# Computed replacements in a nanobody against an archaeal exosome protein

The target is an exosome protein from Nitrososphaerota archaeon.

Target sequence: MAGNEIQSVEVSFFVHATEDESRLVRAVSSFFSLSEPEVEALEGHFGNRISHVTFRVTREGAARLFSRIVALLSGEETVAILGDRGRNIDERGALYLRFSKQELLAGRLVLAENDPVRLKLKPRGYLKGDPATFYAARLGRHPH

Starting nanobody sequence: EVQLVESGGGLVQAGGSLRLSCVASGITIEGDAMAWYRQPPGNERDWVATIVDSITLYADSVKGRFTVSRDNAKNTLYLQMNSLEPEDTATYYCWDYDIEIWGQGTLVTVSS

Predicted structure:
Amino acid sequence: MAGNEIQSVEVSFFVHATEDESRLVRAVSSFFSLSEPEVEALEGHFGNRISHVTFRVTREGAARLFSRIVALLSGEETVAILGDRGRNIDERGALYLRFSKQELLAGRLVLAENDPVRLKLKPRGYLKGDPATFYAARLGRHPH
Amino acid sequence: EVQLVESGGGLVQAGGSLRLSCVASGITIEGDAMAWYRQPPGNERDWVATIVDSITLYADSVKGRFTVSRDNAKNTLYLQMNSLEPEDTATYYCWDYDIEIWGQGTLVTVSS
Repeated sequence: MAGNEIQSVEVSFFVHATEDESRLVRAVSSFFSLSEPEVEALEGHFGNRISHVTFRVTREGAARLFSRIVALLSGEETVAILGDRGRNIDERGALYLRFSKQELLAGRLVLAENDPVRLKLKPRGYLKGDPATFYAARLGRHPH
Repeated sequence: EVQLVESGGGLVQAGGSLRLSCVASGITIEGDAMAWYRQPPGNERDWVATIVDSITLYADSVKGRFTVSRDNAKNTLYLQMNSLEPEDTATYYCWDYDIEIWGQGTLVTVSS
């Protein structure tokens, strides 16, 4: 299975004071079939706050999530992800994907750089060779 | 390897200033949400400041005295600390919310 080489996926995002936390959590959780998140509140004395929301998925769940992401990405999006390897793939082989919060609220998966829903994918074990080549082979597996 | 390395700490008199640097290697940090934390001697880590996109948020104890910023060309996060007080004495750590790693810390000692 395409995703069985992925050990874990972390899905995280920030919730700003002007945003509806419950709505965002439900939308992201529903879109990716996630369980309960961890929430860290960053708050000053006078009510300014940002929440950092994190979902963690391991093993079979992570494999299914990766496979679903691969199926949803366009060829153009795949090229964009692989083209910025210094930002999207680290030396340990982790893959970082960033999607629009607003598009996810509308049920769509769209790449975004500003205030995204972030996915950190860790491969199972260590990777031989270039991590970018590893992901190019897996992200390029689109059905005909 | 992916690392965050803090520097710029040292001994400074109360009222003084320091600029801390956190240099990333092994990945580009441009666009990442990042934070500074500090651990006073014998205490837990306390949140200091966070930067998300263009938004900065500060703990009340440092607001108006500390400024977080970044230089993407140098893959570096900064903490400018002004009007330092003895209560600011701590080991300062940077944290990247995307990568989820800590730096090793840089010690700041503020004498009266």

Every structure and every outcome described here was computed by a model; none was measured in an experiment.

## T28S/D32E

This variant combined two CDR1 replacements, T28S and D32E, and was a poorer predicted binder than the starting design, which remained the template. In the template, Asp32 formed a salt bridge with the target's Arg87, while Thr28 made only slight contact with the target's Gly86 and Arg87. The variant could not be placed confidently, so no new contacts can be read. Glu keeps the negative charge but is longer than Asp, which may have suited this spot less well; the two replacements were not separated.

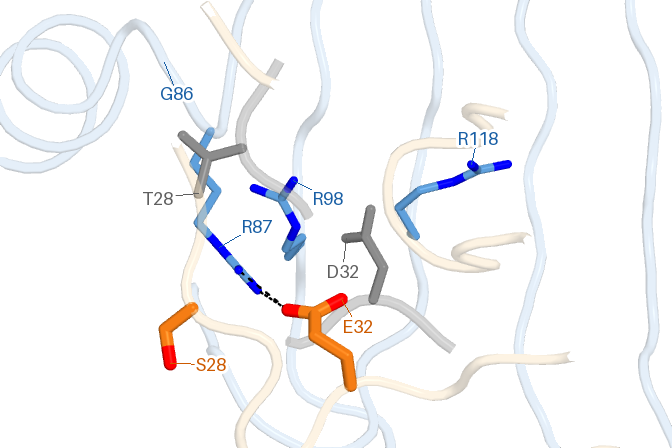
Close-up of T28S/D32E with the target's Gly86, Arg87, Arg98 and Arg118; the old side chains are gray, the new ones orange and the target's residues blue. Dashes in these pictures mark polar contacts in a single prediction; the text goes by what most predictions agree on, which may be fewer bonds.

## I99T

Here a single CDR3 residue, Ile99, became Thr, and predicted affinity decreased. The template was kept. Ile99 had packed against the target's Tyr96, and its backbone hydrogen-bonded to the target's Lys120. The model gave no reliable placement for the variant. A likely reason is that Thr, smaller and more polar, offers less nonpolar surface to an aromatic neighbor.

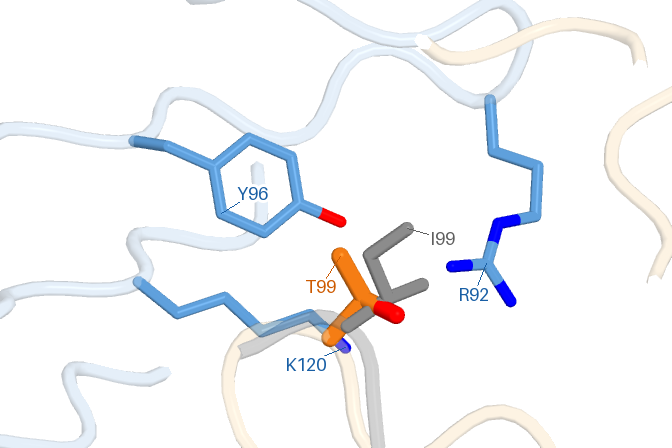
Close-up of I99T, laid onto the earlier design's pose, with the target's Arg92, Tyr96 and Lys120.

## V52P/D98G

V52P in CDR2 was paired with D98G in CDR3, and predicted binding was reduced, so the template did not change. Val52 had rested on the target's Phe14 and His16, and Asp98 had packed on the target's Arg118. Neither contact could be assessed afterwards, because the variant's pose was uncertain. Gly has no side chain with which to replace Asp's contact with Arg118, which may account for part of the loss. The share of each replacement is unknown.

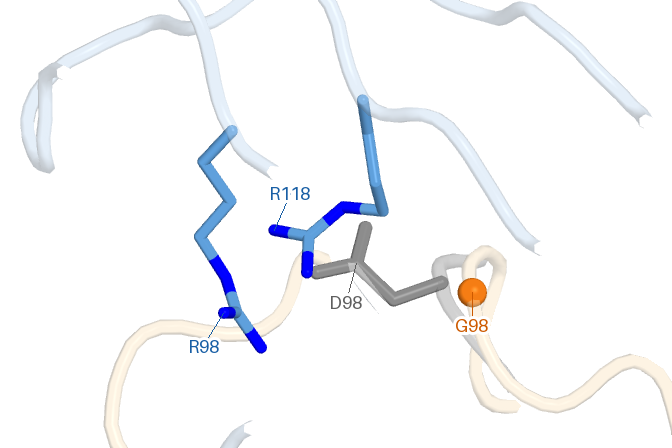
Close-up of D98G with the target's Arg98 and Arg118.

## T50I

In this variant Thr50, in CDR2, was replaced by Ile. The modelled interface improved, and T50I was carried into the template. The direct contact does not explain the gain: Thr50 had packed on the target's Leu42, whereas the binder's new Ile50 only grazed it. Other contacts appeared instead. The binder's Val2 packed on the target's Gly86, its Ile55 packed on the target's Ile50, and the backbone of its Thr56 hydrogen-bonded to the target's Asn48. The cause of these shifts remains unclear.

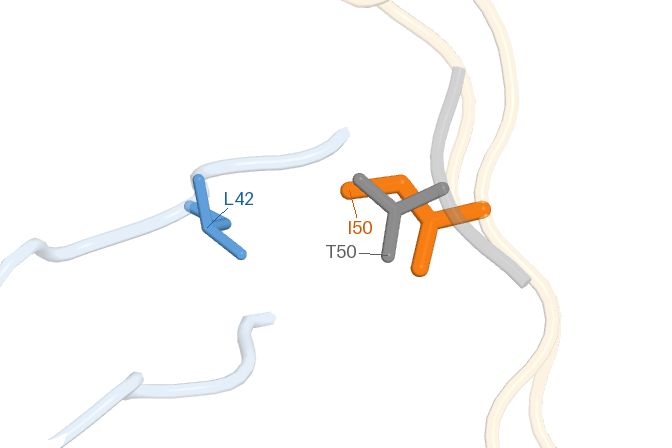
Close-up of T50I with the target's Leu42.

## V52R

Position 52 was tested again, this time with V52R alone, and the variant was a far poorer predicted binder than the template, which stood. Val52 now packed on the target's Phe14, His16 and Ile50. No confident arrangement was found with Arg in its place. The probable problem is a long, charged side chain where a small nonpolar one had met a largely nonpolar surface.

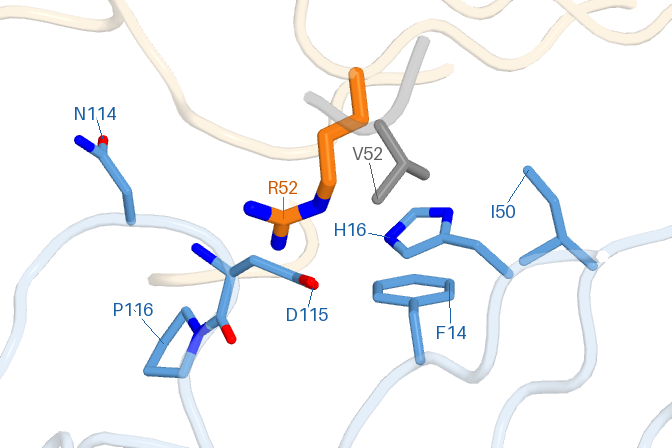
Close-up of V52R with the target's Phe14, His16, Ile50, Asn114, Asp115 and Pro116.

## D98Y/E100P

Two acidic CDR3 residues were replaced together, Asp98 by Tyr and Glu100 by Pro. Predicted affinity decreased, and the template was retained. Asp98 had formed a salt bridge with the target's Arg87, and its backbone had hydrogen-bonded to the target's Arg98. Glu100 had bridged to the target's Arg118 and Lys120, although it also lay near the target's like-charged Glu10. The variant's pose was not dependable. Both replacements removed a negative charge facing basic residues, a plausible reason for the decline, but their effects cannot be divided.

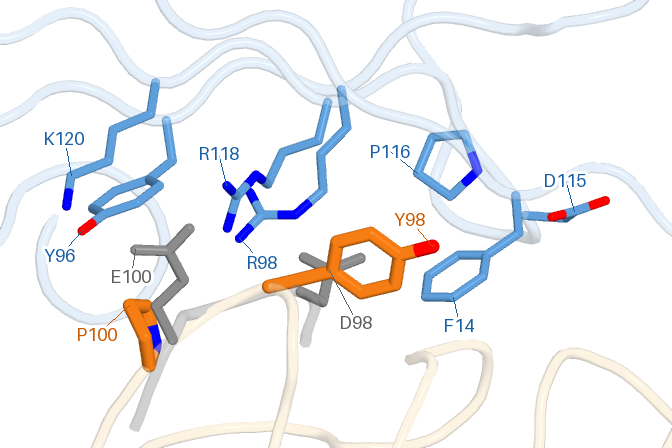
Close-up of D98Y/E100P with the target's Phe14, Tyr96, Arg98, Asp115, Pro116, Arg118 and Lys120.

## I99Y

Ile99 in CDR3 was replaced by Tyr, and predicted binding was greatly improved; I99Y joined the template. Ile99 had been packing on the target's Arg87. Tyr99 instead made side-chain hydrogen bonds to Arg87, including its backbone, and to Arg98, while packing on the target's Tyr96. Tyr is both aromatic and able to hydrogen-bond, which probably suits a site lined by arginines and a tyrosine. Elsewhere, the binder's Trp47 gained packing on the target's Glu43, and its Asp53 no longer sat close to the like-charged Asp115 of the target.

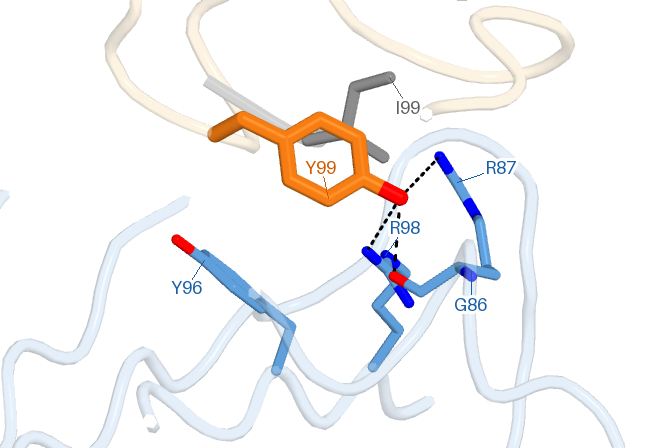
Close-up of I99Y with the target's Gly86, Arg87, Tyr96 and Arg98.

## Y58W

With Trp in place of Tyr58 in CDR2, the modelled interface deteriorated sharply, and the template was left alone. Tyr58 had paired backbone to backbone with the target's His45. Trp58 merely brushed the target's Gly44 and His45. The binder's Trp47 also lost its packing on the target's Leu42, and its Asp60 lost a hydrogen bond to the backbone of His45. The extra bulk of Trp may have disturbed this edge of the interface.

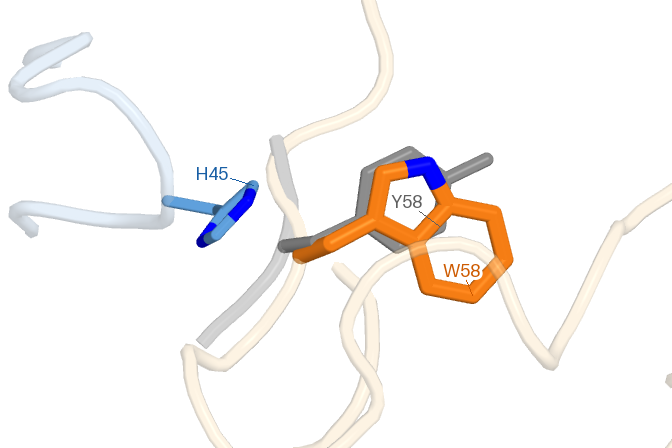
Close-up of Y58W with the target's His45.

## L57S/D98N

L57S in CDR2 and D98N in CDR3 were introduced together. This was a far poorer predicted binder, and neither replacement was kept. Leu57 had packed on the target's Leu42, Gly44, Asn48 and Ile50. Asp98 had held a salt bridge with the target's Arg98 and had also engaged Arg118. The new pose was too uncertain to show what survived. Ser is small and polar, so lost nonpolar contact at position 57 is a reasonable suspect, though this variant alone cannot establish it.

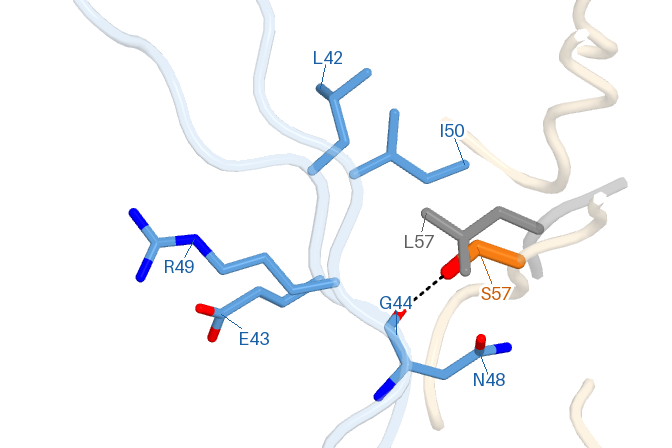
Close-up of L57S with the target's Leu42, Glu43, Gly44, Asn48, Arg49 and Ile50.

## Y58W/D98N

Trp58 was tried again, now alongside D98N, and predicted affinity decreased by a large margin. The template stayed in place. This time the backbone pairing between position 58 and the target's His45 survived, so its loss cannot be a general explanation for Trp58's poor results. As with Y58W alone, however, the binder's Trp47 no longer packed on the target's Leu42, which again fits a problem of bulk. Asn98 kept its backbone hydrogen bond to the target's Arg118 but lost the salt bridge with Arg98, and Tyr99 lost its hydrogen bond to the Arg87 side chain.

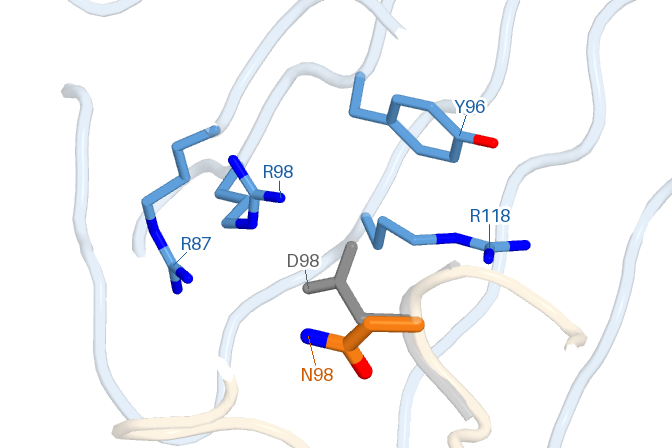
Close-up of D98N with the target's Arg87, Tyr96, Arg98 and Arg118.

## L57Q/Y99T

Leu57 became Gln and Tyr99 became Thr, and predicted binding was severely reduced, leaving the template unaltered. Gln57 hydrogen-bonded to the backbone of the target's Gly44 and Asn48 and still packed on Ile50, but contact with Leu42 was gone. Thr99 packed on the target's Arg87 without Tyr99's hydrogen bonds or its packing on Tyr96. Several small contacts gained elsewhere did not offset the change. The loss of nonpolar surface at 57 and of an aromatic ring at 99 could both have contributed.

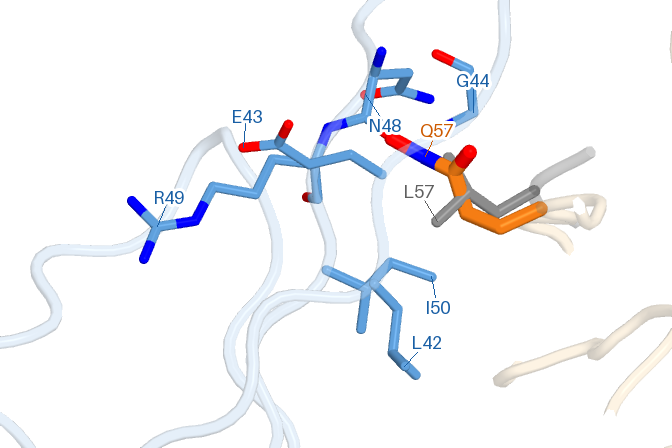
Close-up of L57Q with the target's Leu42, Glu43, Gly44, Asn48, Arg49 and Ile50.

## E30S/D98N

D98N appeared here with E30S, a CDR1 replacement, and the variant was a better predicted binder than the template. Both replacements were carried forward. Residue 30 made only marginal contact with the target's Arg87 before and after. Asn98 exchanged the salt bridge with the target's Arg98 for a hydrogen bond, while retaining its packing on Arg118 and its backbone hydrogen bond there. Asn is neutral but still polar, which may be why contact with the arginines persisted. The contacts do not show which replacement brought the improvement.

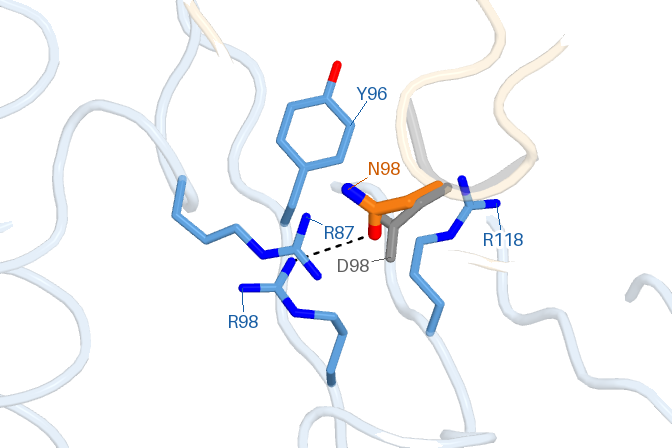
Close-up of D98N with the target's Arg87, Tyr96, Arg98 and Arg118.

## Y97L

Leu replaced Tyr97 in CDR3, and the variant was a much poorer predicted binder; the template was unchanged. Tyr97 had packed on the target's Phe14 and His52, with its backbone hydrogen-bonded to Arg118. No trustworthy pose emerged for Leu97. Leu is nonpolar but lacks an aromatic ring, which probably matters beside Phe14 and His52.

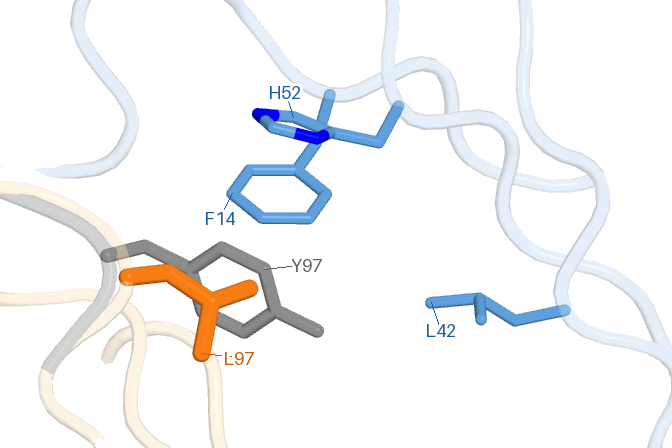
Close-up of Y97L, laid onto the earlier design's pose, with the target's Phe14, Leu42 and His52.

## I27V/E100D

This variant joined I27V in CDR1 to E100D in CDR3, each a conservative change. Even so, the modelled interface deteriorated markedly, and the template was kept. Residue 27 touched the target only lightly in either form. Asp100 kept the salt bridge with the target's Lys120 but lost the one with Arg118, and it remained near Glu10. The shorter acidic side chain may reach its basic partners less well. The binder's Asp32 also lost its salt bridge with the target's Arg87, and the two replacements cannot be judged separately.

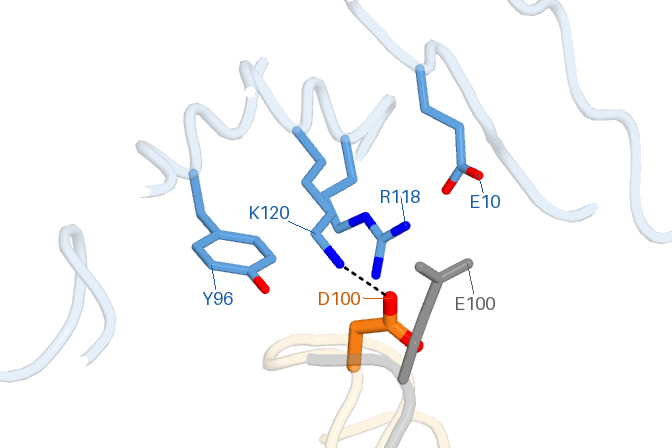
Close-up of E100D with the target's Glu10, Tyr96, Arg118 and Lys120.

## D53S/L57W

Two CDR2 residues changed, Asp53 to Ser and Leu57 to Trp, and predicted affinity decreased greatly. The template remained in force. Residue 53 had little contact with the target's Asn114 and Asp115 in either version. Trp57 still packed on the target's Asn48, Arg49 and Ile50 but lost Leu42 and Gly44. Nearby, the binder's Trp47 lost contact with Glu43, and its Ile50 lost contact with Phe14. Trp's size is a plausible cause, although D53S was present too.

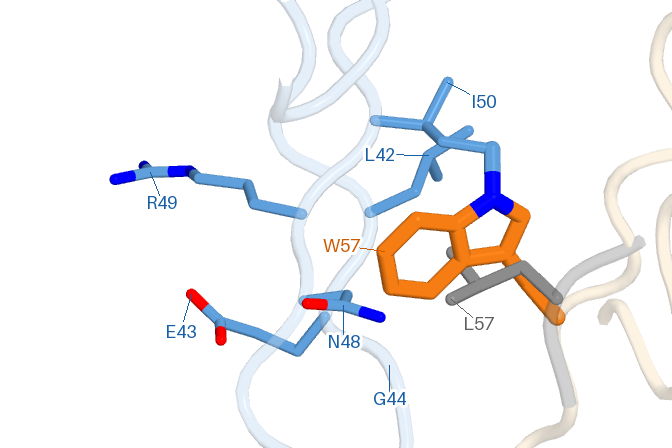
Close-up of L57W with the target's Leu42, Glu43, Gly44, Asn48, Arg49 and Ile50.

## Y97W/Y99W

Both CDR3 tyrosines were replaced by Trp, giving a far poorer predicted binder and no change to the template. The new residues made plenty of contacts: Trp97 packed on the target's Ser12, Phe13, Phe14 and Arg118 and hydrogen-bonded to His52, while Trp99 packed on Arg87, Asn88, Tyr96 and Arg98. Yet Tyr99's hydrogen bonds to Arg87 disappeared, as did the packing of the binder's Trp47 and Ile50 on the target. Two larger side chains may have displaced neighboring parts of the binder; their separate effects are unknown.

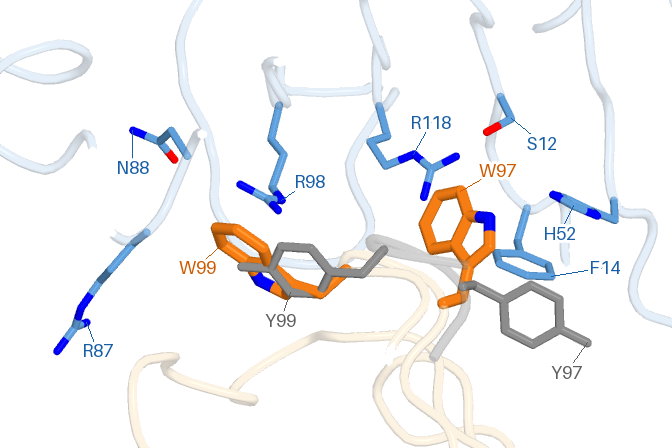
Close-up of Y97W/Y99W with the target's Ser12, Phe14, His52, Arg87, Asn88, Arg98 and Arg118.

## A33V

A33V added a little nonpolar bulk in CDR1, and predicted binding was strongly reduced, so Ala33 stayed in the template. Ala33 had packed on the target's Phe14. With Val33, the model could not settle on a confident pose. Since both residues are nonpolar, size is the likelier issue: there may be little room beside Phe14.

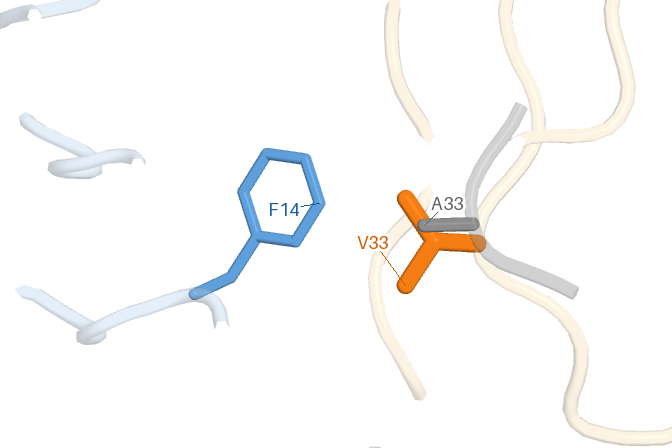
Close-up of A33V with the target's Phe14.

## G26N/Y58T

Gly26 in CDR1 became Asn, and Tyr58 in CDR2 became Thr. Predicted affinity increased, and both replacements entered the template. Residue 26 only skimmed the target's Gly86 before and after. Thr58 preserved the backbone pairing with the target's His45, although the binder's Asp60 lost its hydrogen bond to the His45 backbone. A smaller residue at 58 may be easier to accommodate, but the contacts do not clearly explain the gain or assign it to either replacement.

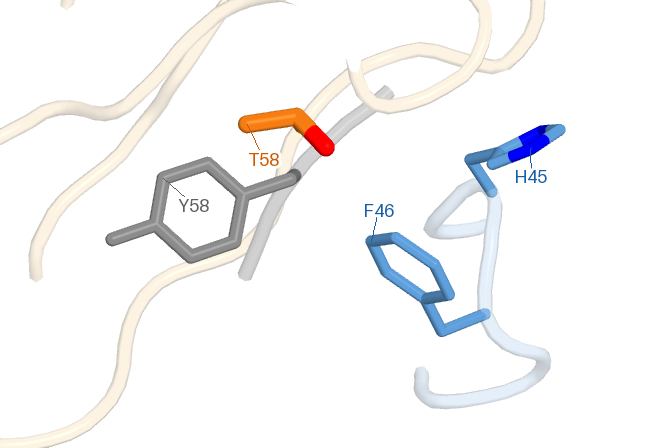
Close-up of Y58T with the target's His45 and Phe46.

## Final design

The best design overall was this last template, carrying G26N, E30S, T50I, Y58T, D98N and I99Y. It was a far better predicted binder than the starting design, and its modelled interface was confident.

Final nanobody sequence: EVQLVESGGGLVQAGGSLRLSCVASNITISGDAMAWYRQPPGNERDWVAIIVDSITLTADSVKGRFTVSRDNAKNTLYLQMNSLEPEDTATYYCWDYNYEIWGQGTLVTVSS

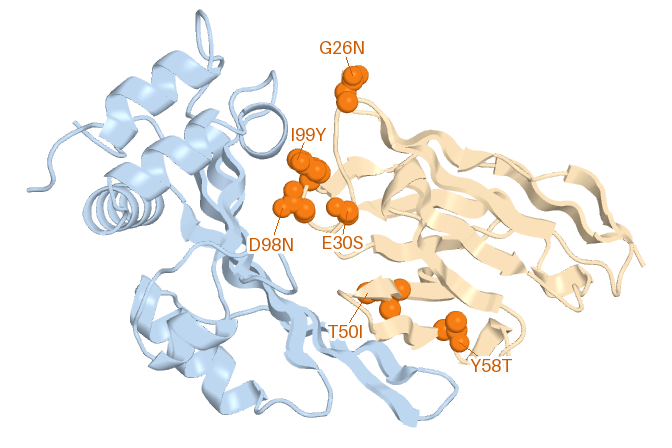
The whole final complex, with the target pale blue, the binder pale orange and the side chains that differ from the start shown as orange spheres.

## What this target favors in a binder

The predictions favor a compact, mostly nonpolar center flanked by polar and acidic contacts. Near the target's Phe14, they favor a small residue at binder position 33, where Val alone was strongly unfavorable, and Val at 52, where Arg alone did badly and Pro fared poorly in a pair. Ile at 50 was favored over Thr when tested alone, even though its direct contact did not explain why.

Leu at 57 appears to suit the nonpolar patch around the target's Leu42 and Ile50. Ser, Gln and Trp all accompanied large losses there, but always with a second replacement, so the case is strong rather than isolated. At 58, Trp is best avoided: it failed alone and in a pair. Thr was acceptable alongside G26N.

In CDR3, the predictions favor Tyr at both 97 and 99. Leu at 97 was clearly unfavorable by itself. At 99, Tyr was far better than Ile, whereas Thr was worse than Ile; Trp at both positions together was also poor. An aromatic residue that can hydrogen-bond, without the bulk of Trp, seems to fit best.

The target's basic residues, Arg87, Arg98, Arg118 and Lys120, favor acidic or polar partners. Asp32 and Glu100 supply salt bridges, and the variants that altered them, including those that kept the charge but changed the length, did worse, though never with those replacements isolated. Position 98 tolerates Asn, which was present in one improved pair and in two poor ones; Gly and Tyr there appeared only in weaker pairs. The broad advice is to keep the acidic contacts, match side-chain size closely, and avoid placing charge or excess bulk against the nonpolar center.